The site on this target, a PEP-CTERM sorting domain-containing protein from Pseudoduganella guangdongensis, mixes acidic side chains with aromatic and other greasy ones across several strands and loops. A binder has to cover the nonpolar patches while accommodating the carboxylates beside them. Here the binder is a 116-residue nanobody, numbered sequentially along its chain rather than by an antibody scheme. All structures and outcomes below are computed, and none has been tested experimentally.

Target sequence: MYLVSVDTKQYGVGASGFLDFVFNGQGSGPAVTATMSNLQGFDMDPENFDTMNDASAIAGGFQLLNSAGFNDVYYQATFGGVFSFMLSFAGDASAVDLSTFSIFALDAMEAQIGGALLELTYQLLPGGEAGAVADVQAANVAVSQVPEPGALALAGLGLLMLGVARRQRRA

Starting nanobody: QVQLVESGGGLVQPRGSLRLSCAASGFTSAIRAYSWYRQAPGKEREMVSTIQGYSDFTNYSDSVKGRFTISRDNAKNTVYLHMNSLKPEDTAVYYCNAYVNKGEPWGQGTQVTVSS

Predicted starting complex, target first:
Amino acid sequence: MYLVSVDTKQYGVGASGFLDFVFNGQGSGPAVTATMSNLQGFDMDPENFDTMNDASAIAGGFQLLNSAGFNDVYYQATFGGVFSFMLSFAGDASAVDLSTFSIFALDAMEAQIGGALLELTYQLLPGGEAGAVADVQAANVAVSQVPEPGALALAGLGLLMLGVARRQRRA
Amino acid sequence: QVQLVESGGGLVQPRGSLRLSCAASGFTSAIRAYSWYRQAPGKEREMVSTIQGYSDFTNYSDSVKGRFTISRDNAKNTVYLHMNSLKPEDTAVYYCNAYVNKGEPWGQGTQVTVSS
């Protein structure tokens, strides 16, 4: 699970523009789902975004599959704040079917501001476990790997184990 | 209104090559991506290839990977499909589509026929 933030202050406080969140795979590979959750700084009024193909709004965020050729969430933004979200991937990260989550910024005239801000590629890592390889291409973007909520509960074992005998990872 | 016009279809021999073009005009918003789709008689329309409007990302269906190449010329608002090593099963109407804000315009299609 990854914490992603985009600081839009440099794009002009109060300026209109767009953030484009794109999730694509290669060919007819296995389906992988990217989930954007815990959105901060977003306005989820349906007038503020457009979704294409296998992208959709869900409670508290967006879900994108890589099973169609092009999938995105095109978000009409008012710049100046920090947009942040949790990003998670689920599915089979076959080595021959790379799945890349990307972010782009556009101004009010829908002209691209710089290049891609971020690319996260969900793939098999050395050792055979699935994970994302981050390519942070803009200084105003931060990505950090965050333990799953259940992993955080395990990290707190000393205190939580005193109060409760949890047999499973629920958090 | 956004209009997409495909061209370059025709009759070709097996193992031959064609280049399809799709010219976009009348758009008032950025084109986020172009796609080529095809529909053979009696089959569902299927994705062939996609190219993003502001990145180098391309995607191909398994049936065309290694034989077809998608490219774009943003100065001309045109996307191309370079088709090599054509097979009779590539016979279809090829459609161009674009992704714009609150819209997904489609072209009228161009026929590709690969003779046996």

Mutations are always in the nanobody, and the residues it touches belong to the target.

Trial 1 changes Arg32 to Glu in CDR1, with Asn101 to Thr and Lys102 to Ile in CDR3. Arg32 forms salt bridges with target Asp50 and Asp72 and rests on Phe70 and Tyr74; Asn101 touches Tyr74, and Lys102 contacts Phe49 and Asp50. Predicted affinity falls sharply, and no reliable pose emerges. Removing positive charge and adding an acid probably suits this acidic surface poorly.

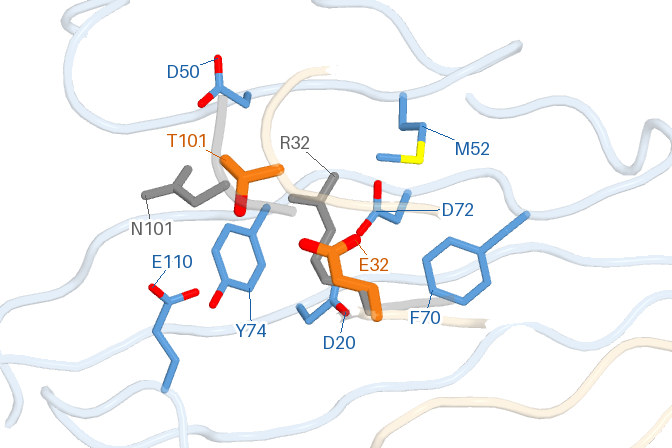
Arg32 to Glu and Asn101 to Thr near target Asp50, Asp72 and Tyr74, with old side chains gray, new ones orange and target residues blue. Here and below, any dashes link polar atoms that lie close in one sampled model; the discussion ignores those that don't recur across predictions.

Trial 2 combines Ser55 to Asp in CDR2, Asn101 to Tyr and Lys102 to Arg. The old residues touch target Phe104, Tyr74 and the Phe49–Asp50 stretch, respectively. The variant outperforms the start in silico and becomes the best design so far. Tyr101 lies against Phe18 and Tyr74 and hydrogen-bonds to Gln76. Arg102 pairs with Asp50 and bonds to the Glu47 backbone, while Arg32 trades Asp50 for Asp20. These contacts plausibly outweigh placing Asp55 near the like-charged Glu119.

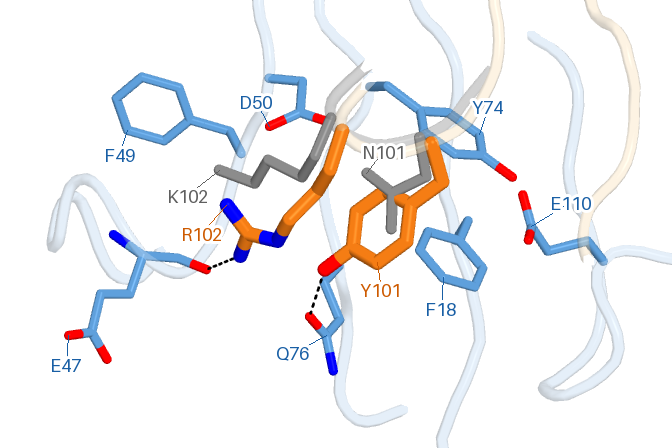
Lys102 to Arg and Asn101 to Tyr with target Phe18, Glu47, Asp50, Tyr74 and Gln76.

Trial 3 makes Ser29 to Ala, Ala30 to Ser and Val100 to Ser. Ala30 rests on target Glu110, Ser29 grazes it, and Val100 brushes Met52. The result is a large predicted loss. The new side chains make only glancing contact, and the Arg102–Asp50 salt bridge and the bond from binder Gln52 to Asn24 disappear, suggesting an indirect effect on loop shape.

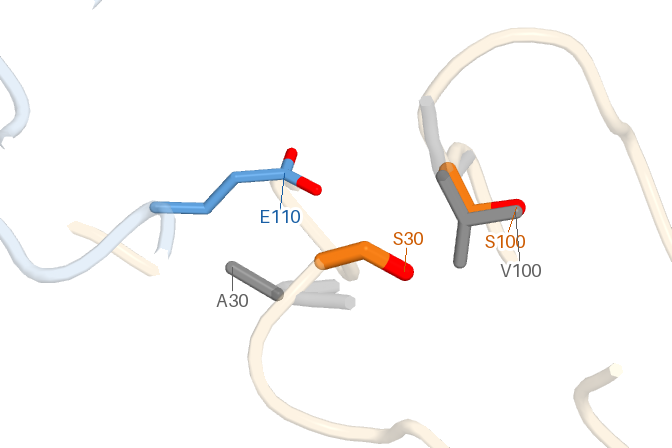
Val100 to Ser and Ala30 to Ser, with target Glu110.

Trial 4 tests Tyr99 to Lys and Gly103 to Met. Tyr99 covers target Met52 and Phe70 and hydrogen-bonds to Asn53; Gly103 skims Met52. The pair is predicted to impair binding. Lys99 keeps Met52 and Phe70 but loses Asn53, Met103 adds little, and the salt bridge to Asp50 passes from Arg102 to Arg32. A charge may sit poorly on this greasy patch.

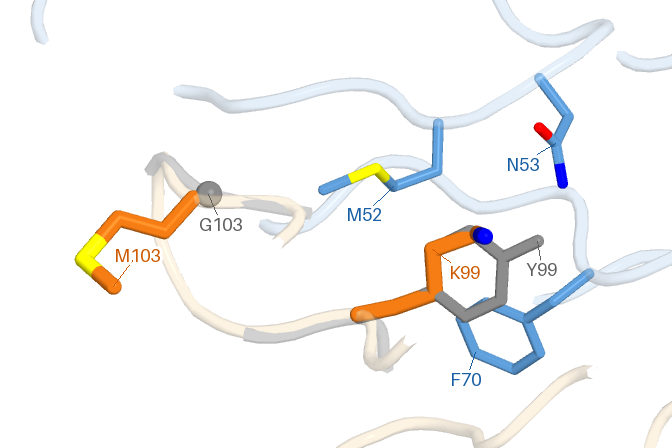
Tyr99 to Lys and Gly103 to Met beside target Met52, Asn53 and Phe70.

Trial 5 pairs Arg32 to Phe with Tyr99 to Ile. Both old residues touch target Phe70; Arg32 also bridges Asp20 and Asp72, and Tyr99 bonds to Asn53. The variant underperforms badly in silico and has no dependable pose. Neither replacement can supply those polar interactions, which may explain it.

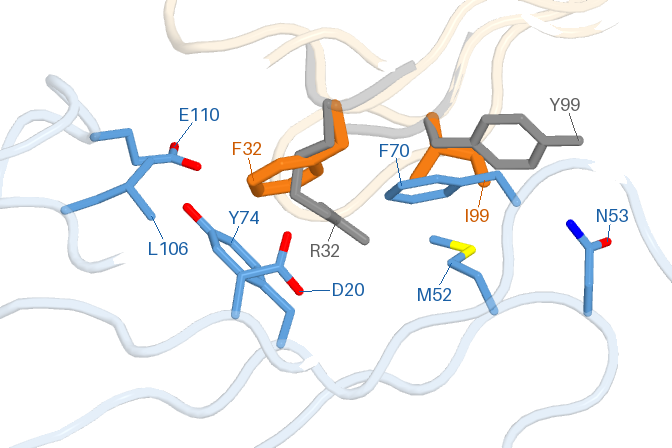
Arg32 to Phe and Tyr99 to Ile, overlaid on the earlier design's pose near target Asp20, Asn53 and Phe70.

Trial 6 changes Ala30 to Gly and Gly53 to Val. Ala30 leans on target Glu110, while Gly53, in CDR2, has no lasting contact. Predicted affinity rises, and both mutations join the best design so far. Gly30 only grazes Glu110 and Val53 makes no stable contact, so the interface does not explain the gain. Altered loop conformation is one possibility.

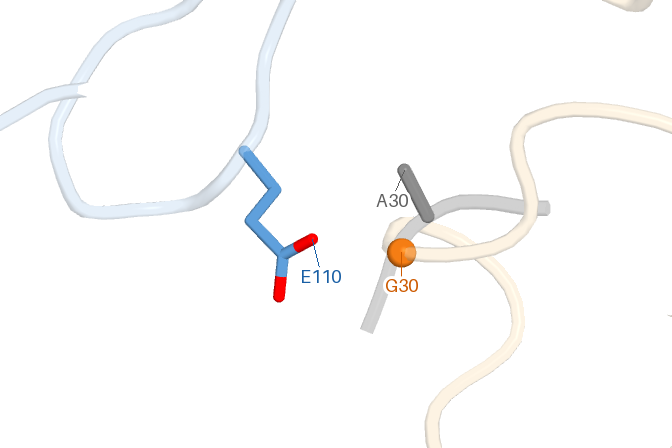
Ala30 to Gly next to target Glu110.

Trial 7 makes Arg32 to Leu and Tyr101 to Phe. Both old residues touch target Tyr74, with Arg32 bridging Asp20 and Asp72 and Tyr101 bonding to Gln76. This brings a predicted loss. The replacements preserve the packing, but those polar links go, as does the Arg102–Asp50 salt bridge. Nonpolar contact alone seems insufficient here.

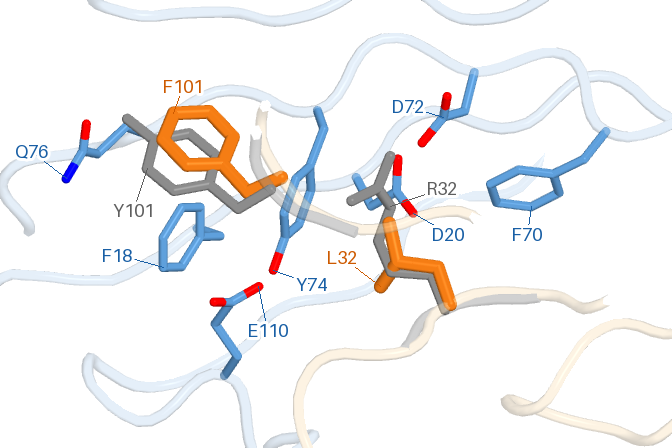
Tyr101 to Phe and Arg32 to Leu among target Asp20, Asp72, Tyr74 and Gln76.

Trial 8 tries Phe57 to Tyr and Gly103 to Pro. Phe57, in CDR2, lies on target Asn24 and Gln26, and Gly103 brushes Asp50 and Met52. Predicted affinity falls steeply. Tyr57 adds hydrogen bonds to Gln26 and the Gly25 backbone, but Arg102 loses its backbone bond to Asp50 and Tyr99 its packing on Asn53. The rigid proline may distort CDR3.

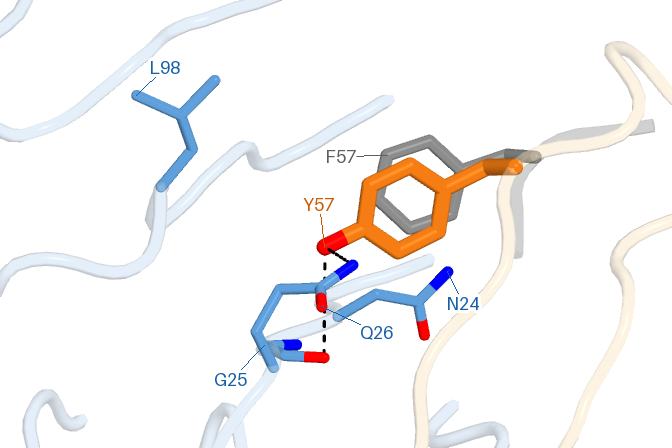
Phe57 to Tyr beside target Asn24, Gly25 and Gln26.

Trial 9 combines Arg32 to His, Tyr54 to Ala and Gly103 to Tyr. Arg32 pairs with target Asp20 and Asp72, and Gly103 skims Asp50 and Met52. Tyr54, in CDR2, hydrogen-bonds to Asp20 and nestles against Phe104, Leu106 and Gln112. The set is predicted to impair binding severely, leaving the pose uncertain. Stripping away both partners of Asp20 is a likely cause.

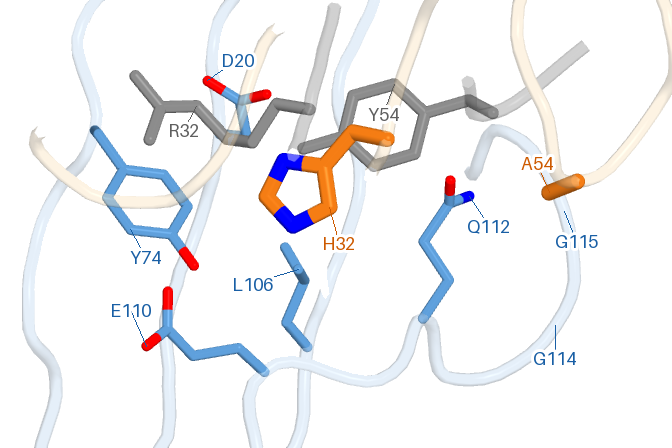
Tyr54 to Ala and Arg32 to His near target Asp20, Leu106 and Gln112.

Trial 10 makes Phe57 to Tyr, Tyr99 to Val and Tyr101 to Trp. The old rings cover target Asn24 and Gln26; Met52, Asn53 and Phe70; and Phe18, Asp50, Tyr74 and Gln76, respectively. Predicted affinity is about unchanged, and the mutations are not kept. Tyr57 bonds to Gln26 and Trp101 reaches Phe49, perhaps offsetting the lost hydrogen bonds to Asn53 and Gln76. Val99 still touches Met52 and Phe70.

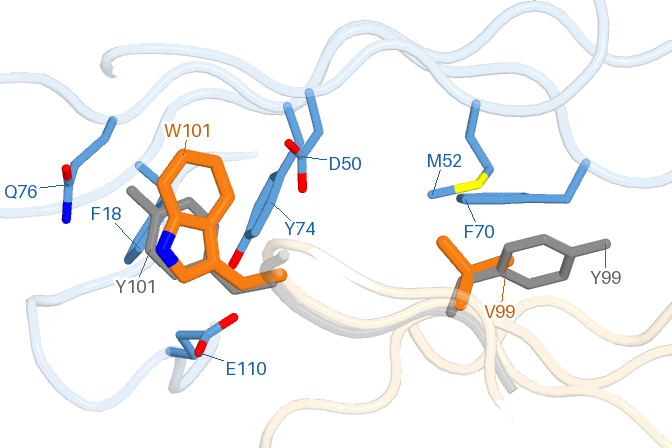
Tyr101 to Trp and Tyr99 to Val with target Phe18, Met52, Phe70 and Tyr74.

Trial 11 changes Arg32 to Val and Arg102 to Tyr. Arg32 pairs with target Asp20 and Asp72, and Arg102 with Asp50. A large predicted loss follows, with no trustworthy pose, probably because these aspartates lose their positive partners together.

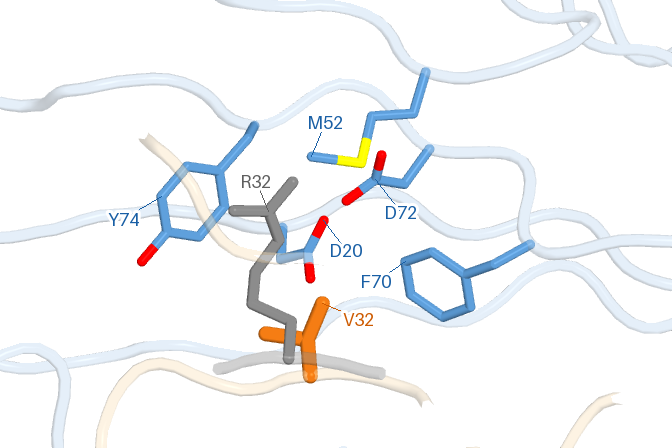
Arg32 to Val near target Asp20, Phe70, Asp72 and Tyr74.

Trial 12 tests Ala33 to Tyr and Asp55 to Asn. Ala33 sits against target Phe70, and Asp55 lies near Glu119. In silico, the variant underperforms by a wide margin. Tyr33 bonds to Asp72 and Asn55 removes the like-charge pairing, yet framework residues Met47 and Asp62 lose their packing on target Gly69 and Ser28. The bulky ring may tilt the nanobody.

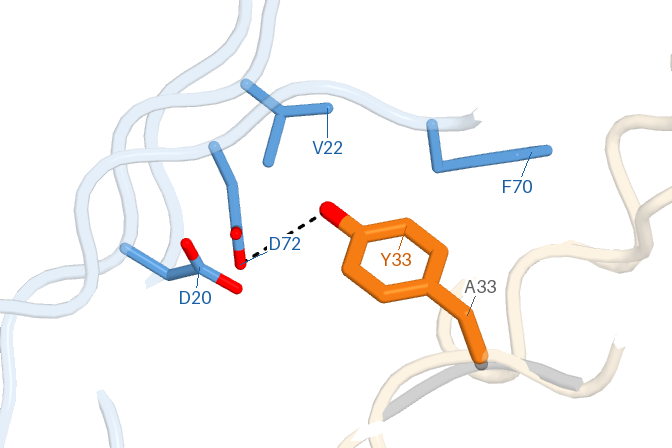
Ala33 to Tyr beside target Phe70 and Asp72.

Trial 13 combines Asp55 to Tyr, Tyr101 to Gln and Glu104 to Asn. Asp55 neighbors target Glu119, Tyr101 spans Phe18, Asp50, Tyr74 and Gln76, and Glu104 grazes Met52 and Asn53. Predicted affinity falls. Tyr55 meets target Phe104 and Asn104 skims Met52, while Gln101 keeps the Gln76 bond but no longer packs against Asp50 or Gln76. Losing the ring at 101 may be the cost.

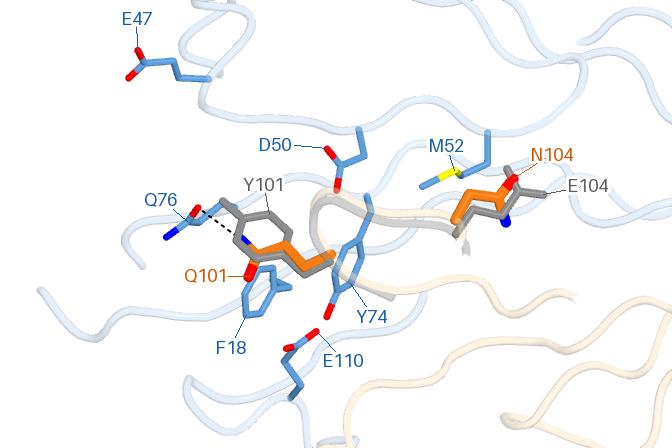
Tyr101 to Gln and Glu104 to Asn with target Phe18, Met52, Tyr74 and Gln76.

Trial 14 pairs Gly30 to Leu with Tyr54 to Asn. Gly30 brushes target Glu110, while Tyr54 contacts Asp20, Phe104, Leu106 and Gln112. The predicted loss is large, and the pose cannot be placed reliably. Asparagine is probably too short to replace the ring, though leucine could also disturb CDR1.

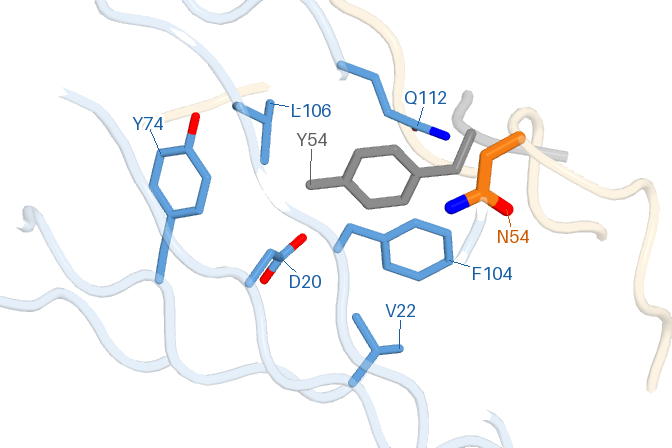
Tyr54 to Asn among target Asp20, Phe104, Leu106 and Gln112.

Trial 15 makes Phe57 to Tyr, Arg102 to Tyr and Glu104 to Asp. Phe57 touches target Asn24 and Gln26, Arg102 holds Glu47 and Asp50, and Glu104 skims Met52 and Asn53. The variant underperforms in silico. Tyr57 retains only Asn24, and Tyr102 and Asp104 have no lasting contacts. Losing the arginine's grip on this acidic stretch is the likeliest reason.

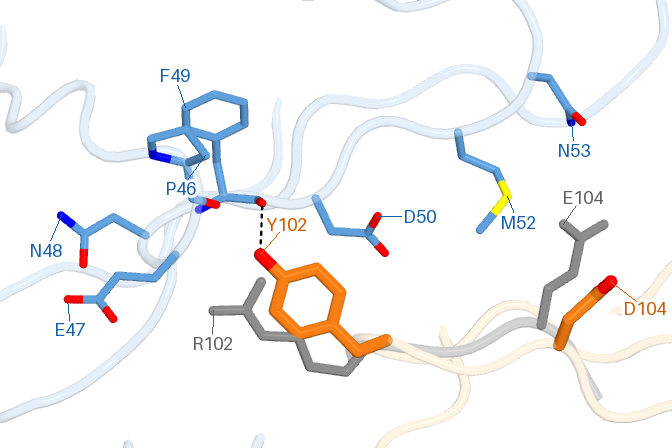
Arg102 to Tyr and Glu104 to Asp near target Glu47, Asp50 and Met52.

Trial 16 tries Gly30 to Ala, Gln52 to Ile and Phe57 to Asn. Gly30 grazes target Glu110, Gln52 meets Phe70, and Phe57 covers Asn24 and Gln26. There is no clear predicted change, so the best design so far stands. Ala30 rests on Glu110 and Ile52 keeps Phe70. Asn57 loses contact, perhaps balanced by binder Asn59 settling against target Ala68 and Gly69.

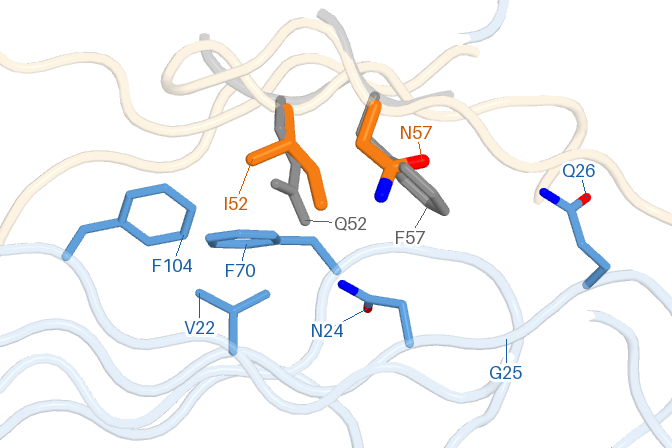
Gln52 to Ile and Phe57 to Asn with target Asn24, Gln26 and Phe70.

Trial 17 changes Val100 to Leu and Arg102 to Gly. Val100 brushes target Asp50 and Met52, and Arg102 binds Glu47 and Asp50. Predicted affinity drops heavily. Leu100 stays marginal, and Gly102 keeps only the backbone bond to Asp50. The missing salt bridge and a floppier loop may both contribute.

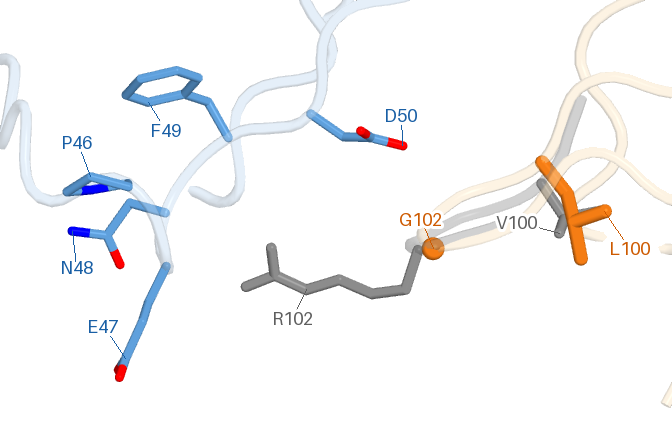
Arg102 to Gly and Val100 to Leu beside target Glu47, Phe49 and Asp50.

Trial 18 combines Phe27 to Thr, Arg32 to Asn and Asn59 to Pro. Phe27 skims target Met109 and Glu110, Arg32 bridges Asp20 and Asp72, and Asn59 bonds to the Gly25 and Gly69 backbones. Together they are predicted to impair binding greatly. Thr27 loses contact, Asn32 keeps only Phe70, and Pro59 merely touches Gln26. The lost polar links probably account for much of this.

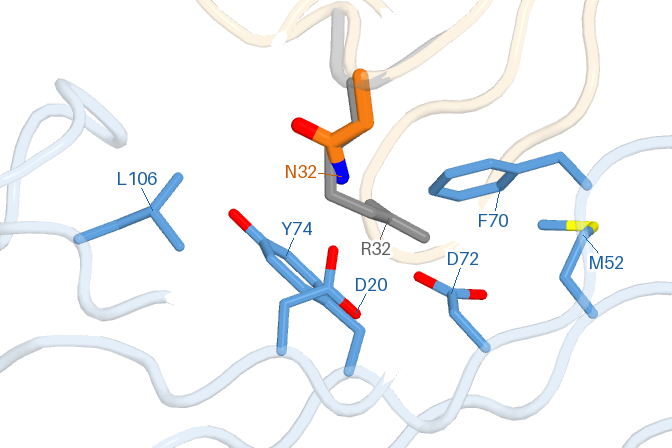
Arg32 to Asn near target Asp20, Phe70 and Asp72.

The best design overall comes from trial 6 and carries Ala30 to Gly, Gly53 to Val, Ser55 to Asp, Asn101 to Tyr and Lys102 to Arg. It far outperforms the start in silico, with a confidently modelled interface.

Final nanobody: QVQLVESGGGLVQPRGSLRLSCAASGFTSGIRAYSWYRQAPGKEREMVSTIQVYDDFTNYSDSVKGRFTISRDNAKNTVYLHMNSLKPEDTAVYYCNAYVYRGEPWGQGTQVTVSS

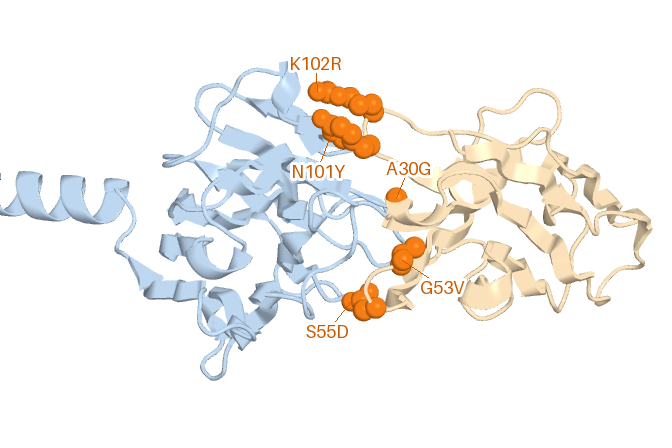
The final complex, with the target pale blue, the nanobody pale orange and side chains that differ from the start as orange spheres.

Every trial changes several residues, so preferences at single positions are inferences. The predictions favor arginines at binder positions 32 and 102, the first facing target Asp20 and Asp72, the second Asp50. They favor tyrosine at 54, joining Asp20 to the Phe104–Leu106 patch, and a large aromatic at 101, preferably tyrosine or perhaps tryptophan, over Phe18 and Tyr74. Position 99 suits an uncharged side chain on Met52 and Phe70, while 52 and 57 appear more forgiving. The predictions argue against removing either arginine, shrinking Tyr54, adding bulk at 33, or putting proline at 59 or 103, and they suggest that a new hydrogen bond is worth little if existing contacts are displaced.